# Editing a nanobody against glutathione S-transferase kappa

A lysine projects from a helix of glutathione S-transferase kappa from Sordariomycetes, and the starting nanobody met it with paired aspartates. All structures and outcomes described here were computed, not measured.

Target sequence: MPPPKINLFFDIVSPFAYEAFHIIKHNVTFEGVELTLTPMFLGGLLKACGNSPPVFIKNKAKWITVERLRWARLFDIPMHDELVANFPPNTMHTMRALALIPQQDQEQLSRVVERLFHEFFVNRKAIETQEVFGPILREVLAGETAESVIQQADTEGKTALKINTDKAFETGAFGTPWFVCTTSDGKTDSFWGVDHLGQVADFLSLERVVPSRAWRAIM

Starting nanobody: QVQLVESGGGLVQPGGSLRLSCAASGFPVSKAFLTWVRQAPGKGPEWIADISNKGKIDRDDSTKGRFTISRDNAKNTLYLQMTSLKPEDTALYYCTAVLLDPTTDGPIAKYRGPGTQVTVSS

Here is the predicted structure of the unmutated complex.
Amino acid sequence: MPPPKINLFFDIVSPFAYEAFHIIKHNVTFEGVELTLTPMFLGGLLKACGNSPPVFIKNKAKWITVERLRWARLFDIPMHDELVANFPPNTMHTMRALALIPQQDQEQLSRVVERLFHEFFVNRKAIETQEVFGPILREVLAGETAESVIQQADTEGKTALKINTDKAFETGAFGTPWFVCTTSDGKTDSFWGVDHLGQVADFLSLERVVPSRAWRAIM
Amino acid sequence: QVQLVESGGGLVQPGGSLRLSCAASGFPVSKAFLTWVRQAPGKGPEWIADISNKGKIDRDDSTKGRFTISRDNAKNTLYLQMTSLKPEDTALYYCTAVLLDPTTDGPIAKYRGPGTQVTVSS
Repeated sequence: MPPPKINLFFDIVSPFAYEAFHIIKHNVTFEGVELTLTPMFLGGLLKACGNSPPVFIKNKAKWITVERLRWARLFDIPMHDELVANFPPNTMHTMRALALIPQQDQEQLSRVVERLFHEFFVNRKAIETQEVFGPILREVLAGETAESVIQQADTEGKTALKINTDKAFETGAFGTPWFVCTTSDGKTDSFWGVDHLGQVADFLSLERVVPSRAWRAIM
Repeated sequence: QVQLVESGGGLVQPGGSLRLSCAASGFPVSKAFLTWVRQAPGKGPEWIADISNKGKIDRDDSTKGRFTISRDNAKNTLYLQMTSLKPEDTALYYCTAVLLDPTTDGPIAKYRGPGTQVTVSS
């Protein structure tokens, strides 16, 4: 039987997408899962849904600041106590570049994404700038491939990112992290939010292994 | 077997109109994400407009009052209607297609046409 699958739709801007990525990659619960990373643009998704960015909703921006740290500490995810001063930066160009990394080579994409999340949420670097994301691409991809991705981001990458964002929307997405999950016997369902990873594990028939201090409502 | 062939370019005076066509063969345009791009000499490519396999249209703000993208599935052709043309619209105009899997909506293949020259001059 094929492994159970998670397609994670994400934008680097989201601390909860970072946490979901980290948990799926490192928690033993998900070791047998085939993870596919699908870059999409959160700003475009919100516009398509008629939604406002969470940071423009009073109280909710403050809640997100607190809630992201609770999840990070619960799962021992590296995360700085503070977000970058200009949060949320415009990640569109960076996400366009990510969308151009060959979809058949999820290992290269995963390495770039892991580095970008770390630089953004641990080291508070401006991942939306060429000075930060350019060197990461060059380190992970071959030099000529990295330069091609950078040069084509605003044409080929724009198209690729729109296709991915439209796909997320068509599956019902209204935010990130968005999970489209497929069981080994071919059943498909969708989930939103790092706080739904327990339900993802149940849907995929995975034995949940959560931190000993976690309670069932984690849930 | 797969081809995208643009036509309808040429020399036009400022204020004039042109209708560009991008005829596709070897795949149905109804299953593709279709884009118009232009490139002037010595400059990078510039996205103009796109239309998804489901008919969702997006257009560049600077030209959207003058340029309209459309698709005719029966003729398997993508169009760009351009009006009120200006000298700065002079460029090679080409179409691209990303063929999508009907089940997953994931990309299968990418195609680009050779382009058609538009020159706006007195």

Residues are numbered sequentially along each chain, not by an antibody scheme, making that lysine Lys162. Each mutant was built from and compared with the current lead, initially the starting nanobody.

## Lys110 to Trp

Binder Lys110, in CDR3, grazed target Leu100 and Glu156. Tryptophan was disfavored by the calculation. The mutant could not be placed reliably, perhaps because a rigid ring fitted poorly where a flexible chain had been.

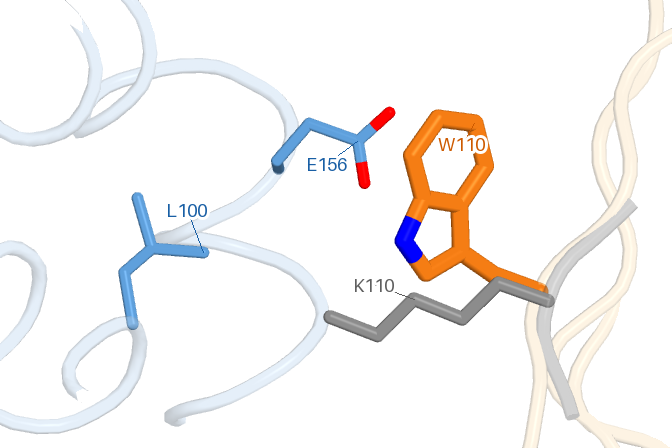
Lys110 (gray) to Trp (orange), overlaid on the earlier pose, with target Leu100 and Glu156 (blue). Throughout, dashed lines are the polar contacts of just the one model drawn; a bond that most other predictions lack is treated as absent in the text.

## Asp50 to Asn

In CDR2, Asp50 formed a salt bridge with target Lys162. Asparagine was predicted to impair binding, and no dependable pose emerged. It keeps roughly the shape of aspartate, which suggests that the charge mattered.

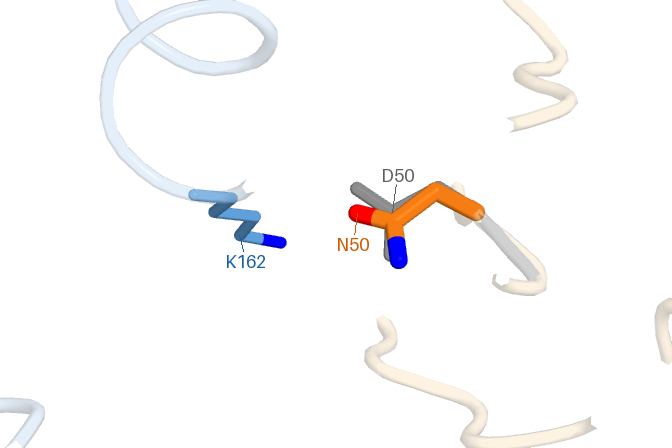
Asp50 to Asn, overlaid on the earlier pose, with target Lys162.

## Asp58 to Lys

Asp58, also in CDR2, lay against target Lys162 and paired with its charge. Lysine was predicted to be deleterious. The binding geometry was uncertain, but repulsion between the lysines is a plausible cause.

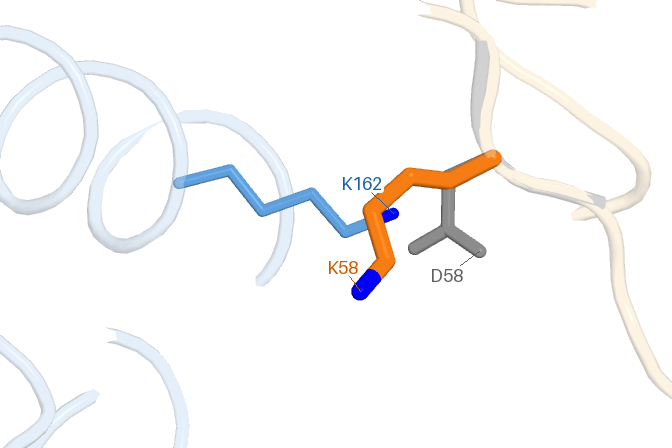
Asp58 to Lys, overlaid on the earlier pose, with target Lys162.

## Leu100 to Tyr

The binder's Leu100, in CDR3, rested on target Ile163. The calculation disfavored tyrosine and gave no trustworthy complex, leaving no contacts to explain why.

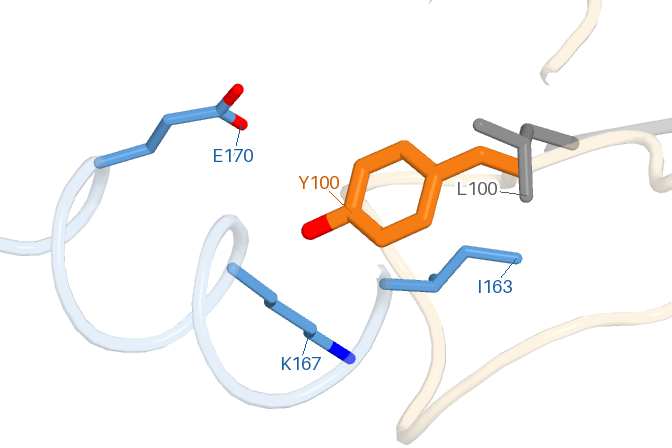
Binder Leu100 to Tyr, with target Ile163, Lys167 and Glu170.

## Ser52 to His

Ser52 of CDR2 only brushed target Asp166. Histidine was predicted to impair binding. Its ring may have crowded the site, although the pose was too uncertain to tell.

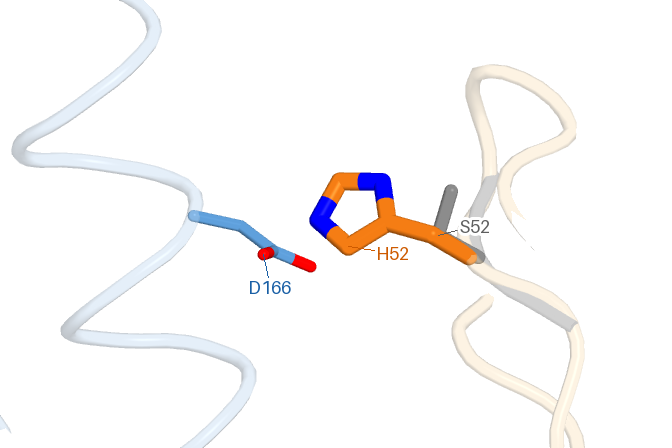
Ser52 to His, overlaid on the earlier pose, with target Asp166.

## Asp58 to Ala

This edit trimmed binder Asp58, a salt-bridge partner of target Lys162, to alanine. It was disfavored by the calculation, with no convincing pose. A methyl group probably offered too little to replace the lost contact.

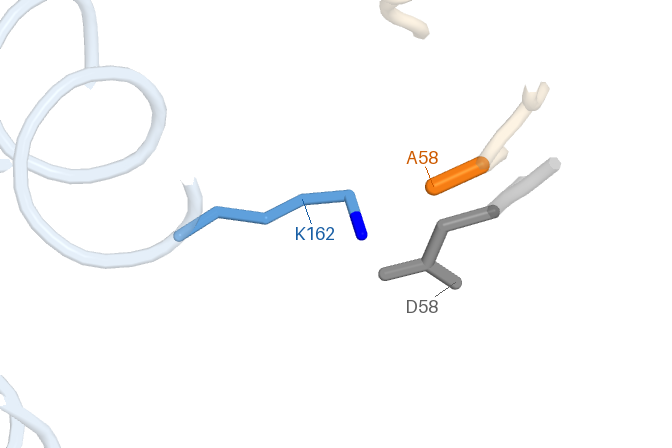
Asp58 to Ala, with target Lys162.

## Gly106 to Leu

Gly106 in CDR3 scarcely reached target Lys167. Leucine was predicted to improve binding greatly, and this mutant became the current lead.

Leu106 packed against target Asn164 and Lys167, and the nanobody shifted, bringing binder Thr96, Val98 and Pro107 against target Glu156, Thr159 and Ala160, respectively. Even polar residues offer carbon atoms for a leucine to cover. The benefit probably came from both this packing and the repositioned loop.

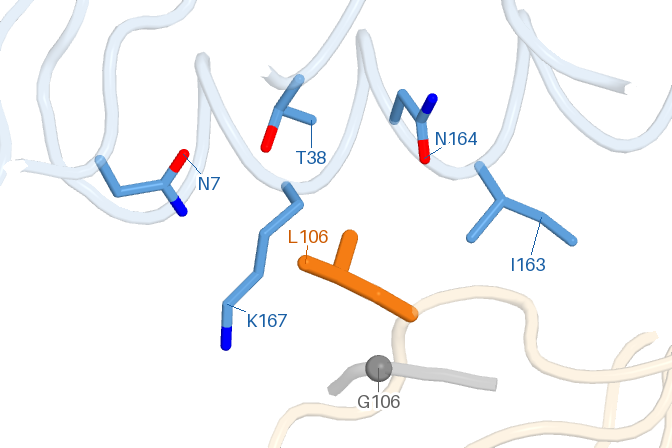
Gly106 to Leu, with target Asn7, Thr38, Ile163, Asn164 and Lys167.

## Val98 to Leu

Val98 of CDR3 contacted target Thr159 and Ile163. The longer leucine was favored by the calculation and carried forward.

Leu98 lay on target Thr159 and Ala160. Binder Trp47 and Asp50 gained hydrogen bonds to Thr159, and Trp47 also met target Thr155. Binder Leu100 and Lys110 lost their packing on target Ile163 and Glu156, respectively. A closer fit around Thr159 apparently outweighed those losses.

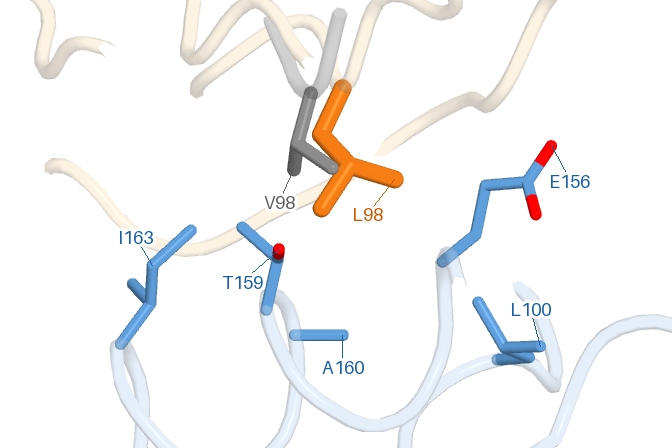
Val98 to Leu, with target Leu100, Glu156, Thr159, Ala160 and Ile163.

## Lys110 to Phe

In the current lead, Lys110 touched target Leu100 and donated hydrogen bonds to target Ser148 and Gln152. Phenylalanine was predicted to be strongly deleterious.

The ring kept only the Leu100 contact, and binder Arg112 lost a hydrogen bond to target Thr155. As with tryptophan, a rigid aromatic may have been unable to settle where it could compensate for the lysine.

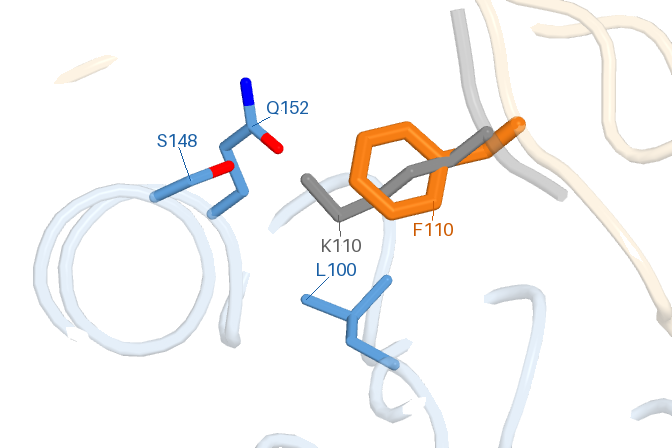
Lys110 to Phe, with target Leu100, Ser148 and Gln152.

## Phe33 to Asn

Phe33 in CDR1 covered target Thr159 and Ile163. The calculation disfavored asparagine.

Asn33 reached only Ile163. Target Lys162 lost its salt bridge with binder Asp50 and lay near the like charge of binder Lys56, while binder Arg112 lost its hydrogen bond to target Thr155. The ring probably helped to seat its neighbors as well as to cover nonpolar surface.

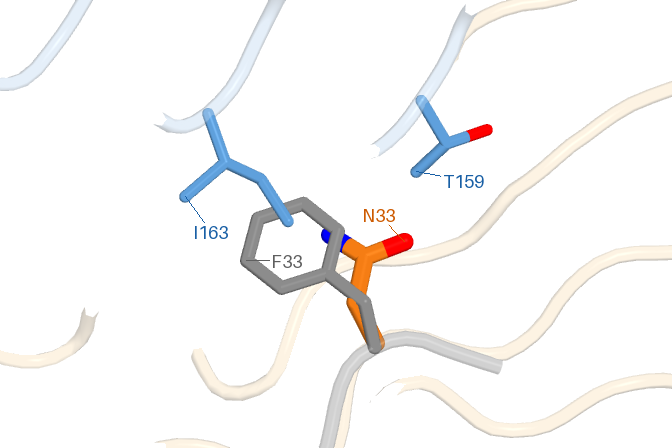
Phe33 to Asn, with target Thr159 and Ile163.

## Thr35 to Ile

Thr35 of CDR1 made a hydrogen bond to target Thr159. Isoleucine was predicted to be beneficial and joined the current lead.

Ile35 packed against target Glu156 and Thr159. Isoleucine branches like threonine but is larger and nonpolar, so better filling likely repaid the loss of both that hydrogen bond and the one from binder Arg112 to target Thr155.

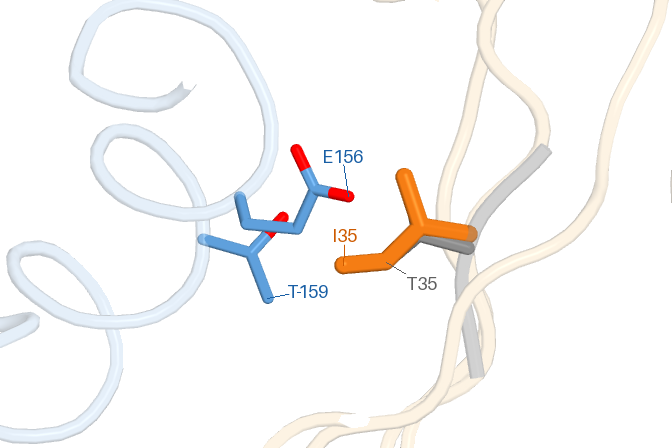
Thr35 to Ile, with target Glu156 and Thr159.

## Asp58 to Tyr

Binder Asp58 still formed its salt bridge with target Lys162. Tyrosine was predicted to be neutral and was not kept. Its ring lay against the lysine, suggesting that, in this lead at least, packing could substitute for charge pairing.

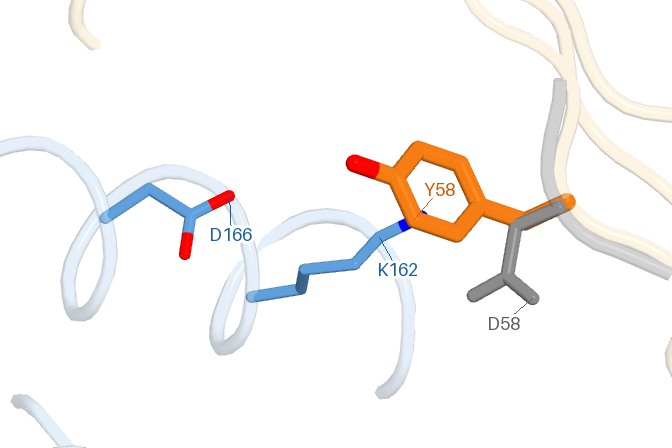
Asp58 to Tyr, with target Lys162 and Asp166.

## Phe33 to Tyr

This edit added a hydroxyl to binder Phe33, which sat on target Thr159 and Ile163. Predicted binding hardly changed, and phenylalanine stayed. Tyrosine made the same contacts, consistent with the ring doing the work.

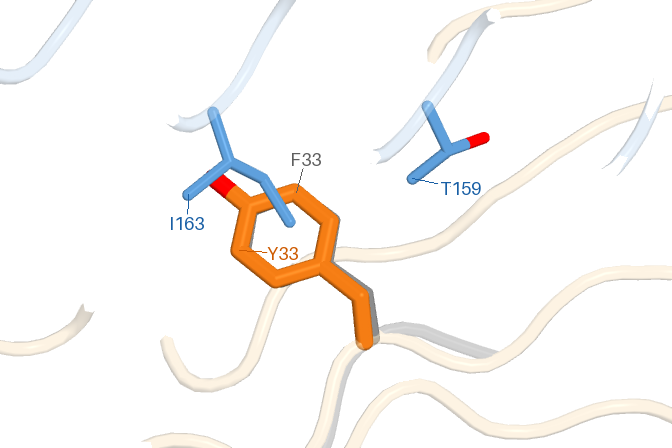
Phe33 to Tyr, with target Thr159 and Ile163.

## Ile108 to Arg

Ile108 in CDR3 skimmed the target loop of Pro102, Gln103 and Gln104. Arginine was neither favored nor disfavored by the calculation, and was left out. Its contact was equally faint, so this position probably contributed little.

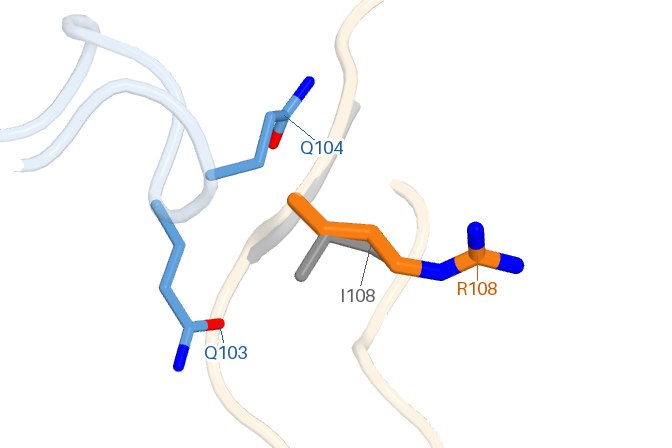
Ile108 to Arg, with target Gln103 and Gln104.

## Lys110 to Leu

Binder Lys110 lay against target Leu100 and Gln152, with hydrogen bonds to Ser148 and Gln152. Leucine was predicted to be neutral, so lysine remained.

Leu110 packed on target Glu156 instead. Binder Thr96 gained a hydrogen bond to that glutamate, and binder Leu106 reached target Thr38. The lysine's hydrogen bonds thus seemed replaceable when other contacts compensated.

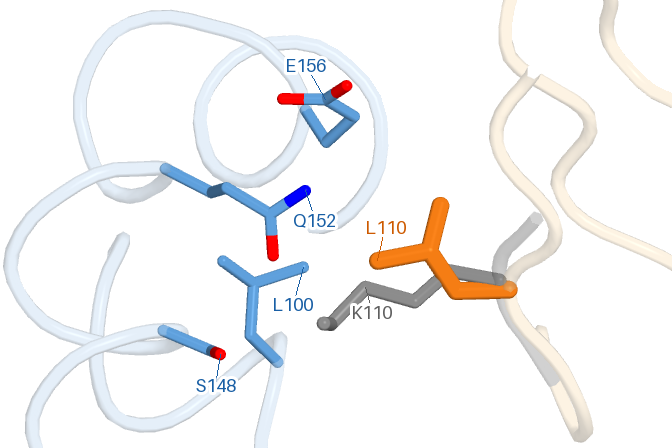
Lys110 to Leu, with target Leu100, Ser148, Gln152 and Glu156.

## Leu106 to Phe

Leu106 of CDR3 rested on target Asn164 and Lys167. Phenylalanine left predicted binding about the same and was not adopted.

The ring kept those contacts and added target Phe9, Thr38 and Gln103. Binder Arg112 regained its hydrogen bond to target Thr155, while binder Lys110 came off target Leu100. The contacts alone do not explain why broader packing brought no gain.

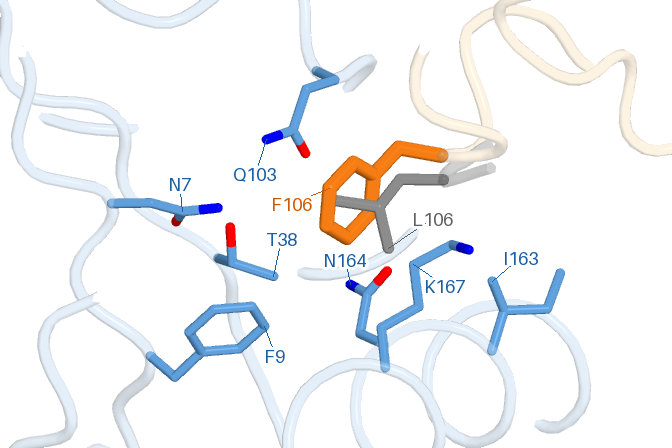
Leu106 to Phe, with target residues including Phe9, Thr38, Gln103, Asn164 and Lys167.

## What this target wants from a binder

The best design combined Gly106 to Leu, Val98 to Leu and Thr35 to Ile. The calculation strongly favored it over the start and modelled its interface with confidence.

Final nanobody: QVQLVESGGGLVQPGGSLRLSCAASGFPVSKAFLIWVRQAPGKGPEWIADISNKGKIDRDDSTKGRFTISRDNAKNTLYLQMTSLKPEDTALYYCTALLLDPTTDLPIAKYRGPGTQVTVSS

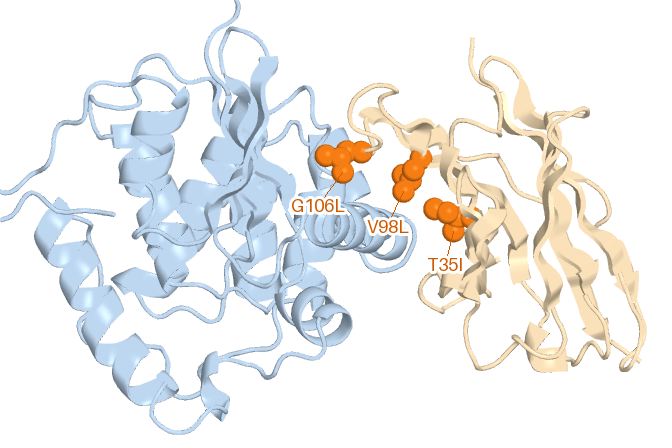
The final complex, with the target pale blue, the binder pale orange and side chains that differ from the start as orange spheres.

The predictions favor nonpolar packing along the target surface from Thr155 to Lys167. Binder Ile35, Leu98 and an aromatic ring at 33 surround target Thr159, which also makes hydrogen bonds with binder Trp47 and Asp50. Leucine or phenylalanine at binder position 106 covers target Asn164 and Lys167. Target Lys162 is best met by aspartate at 50 and either aspartate or tyrosine at 58. Binder position 110 accepts lysine or leucine.

The predictions argue against tryptophan or phenylalanine at binder position 110, asparagine at 33 or 50, and glycine at 106. Lysine or alanine at 58, histidine at 52 and tyrosine at 100 were also disfavored, though tested only in the starting nanobody.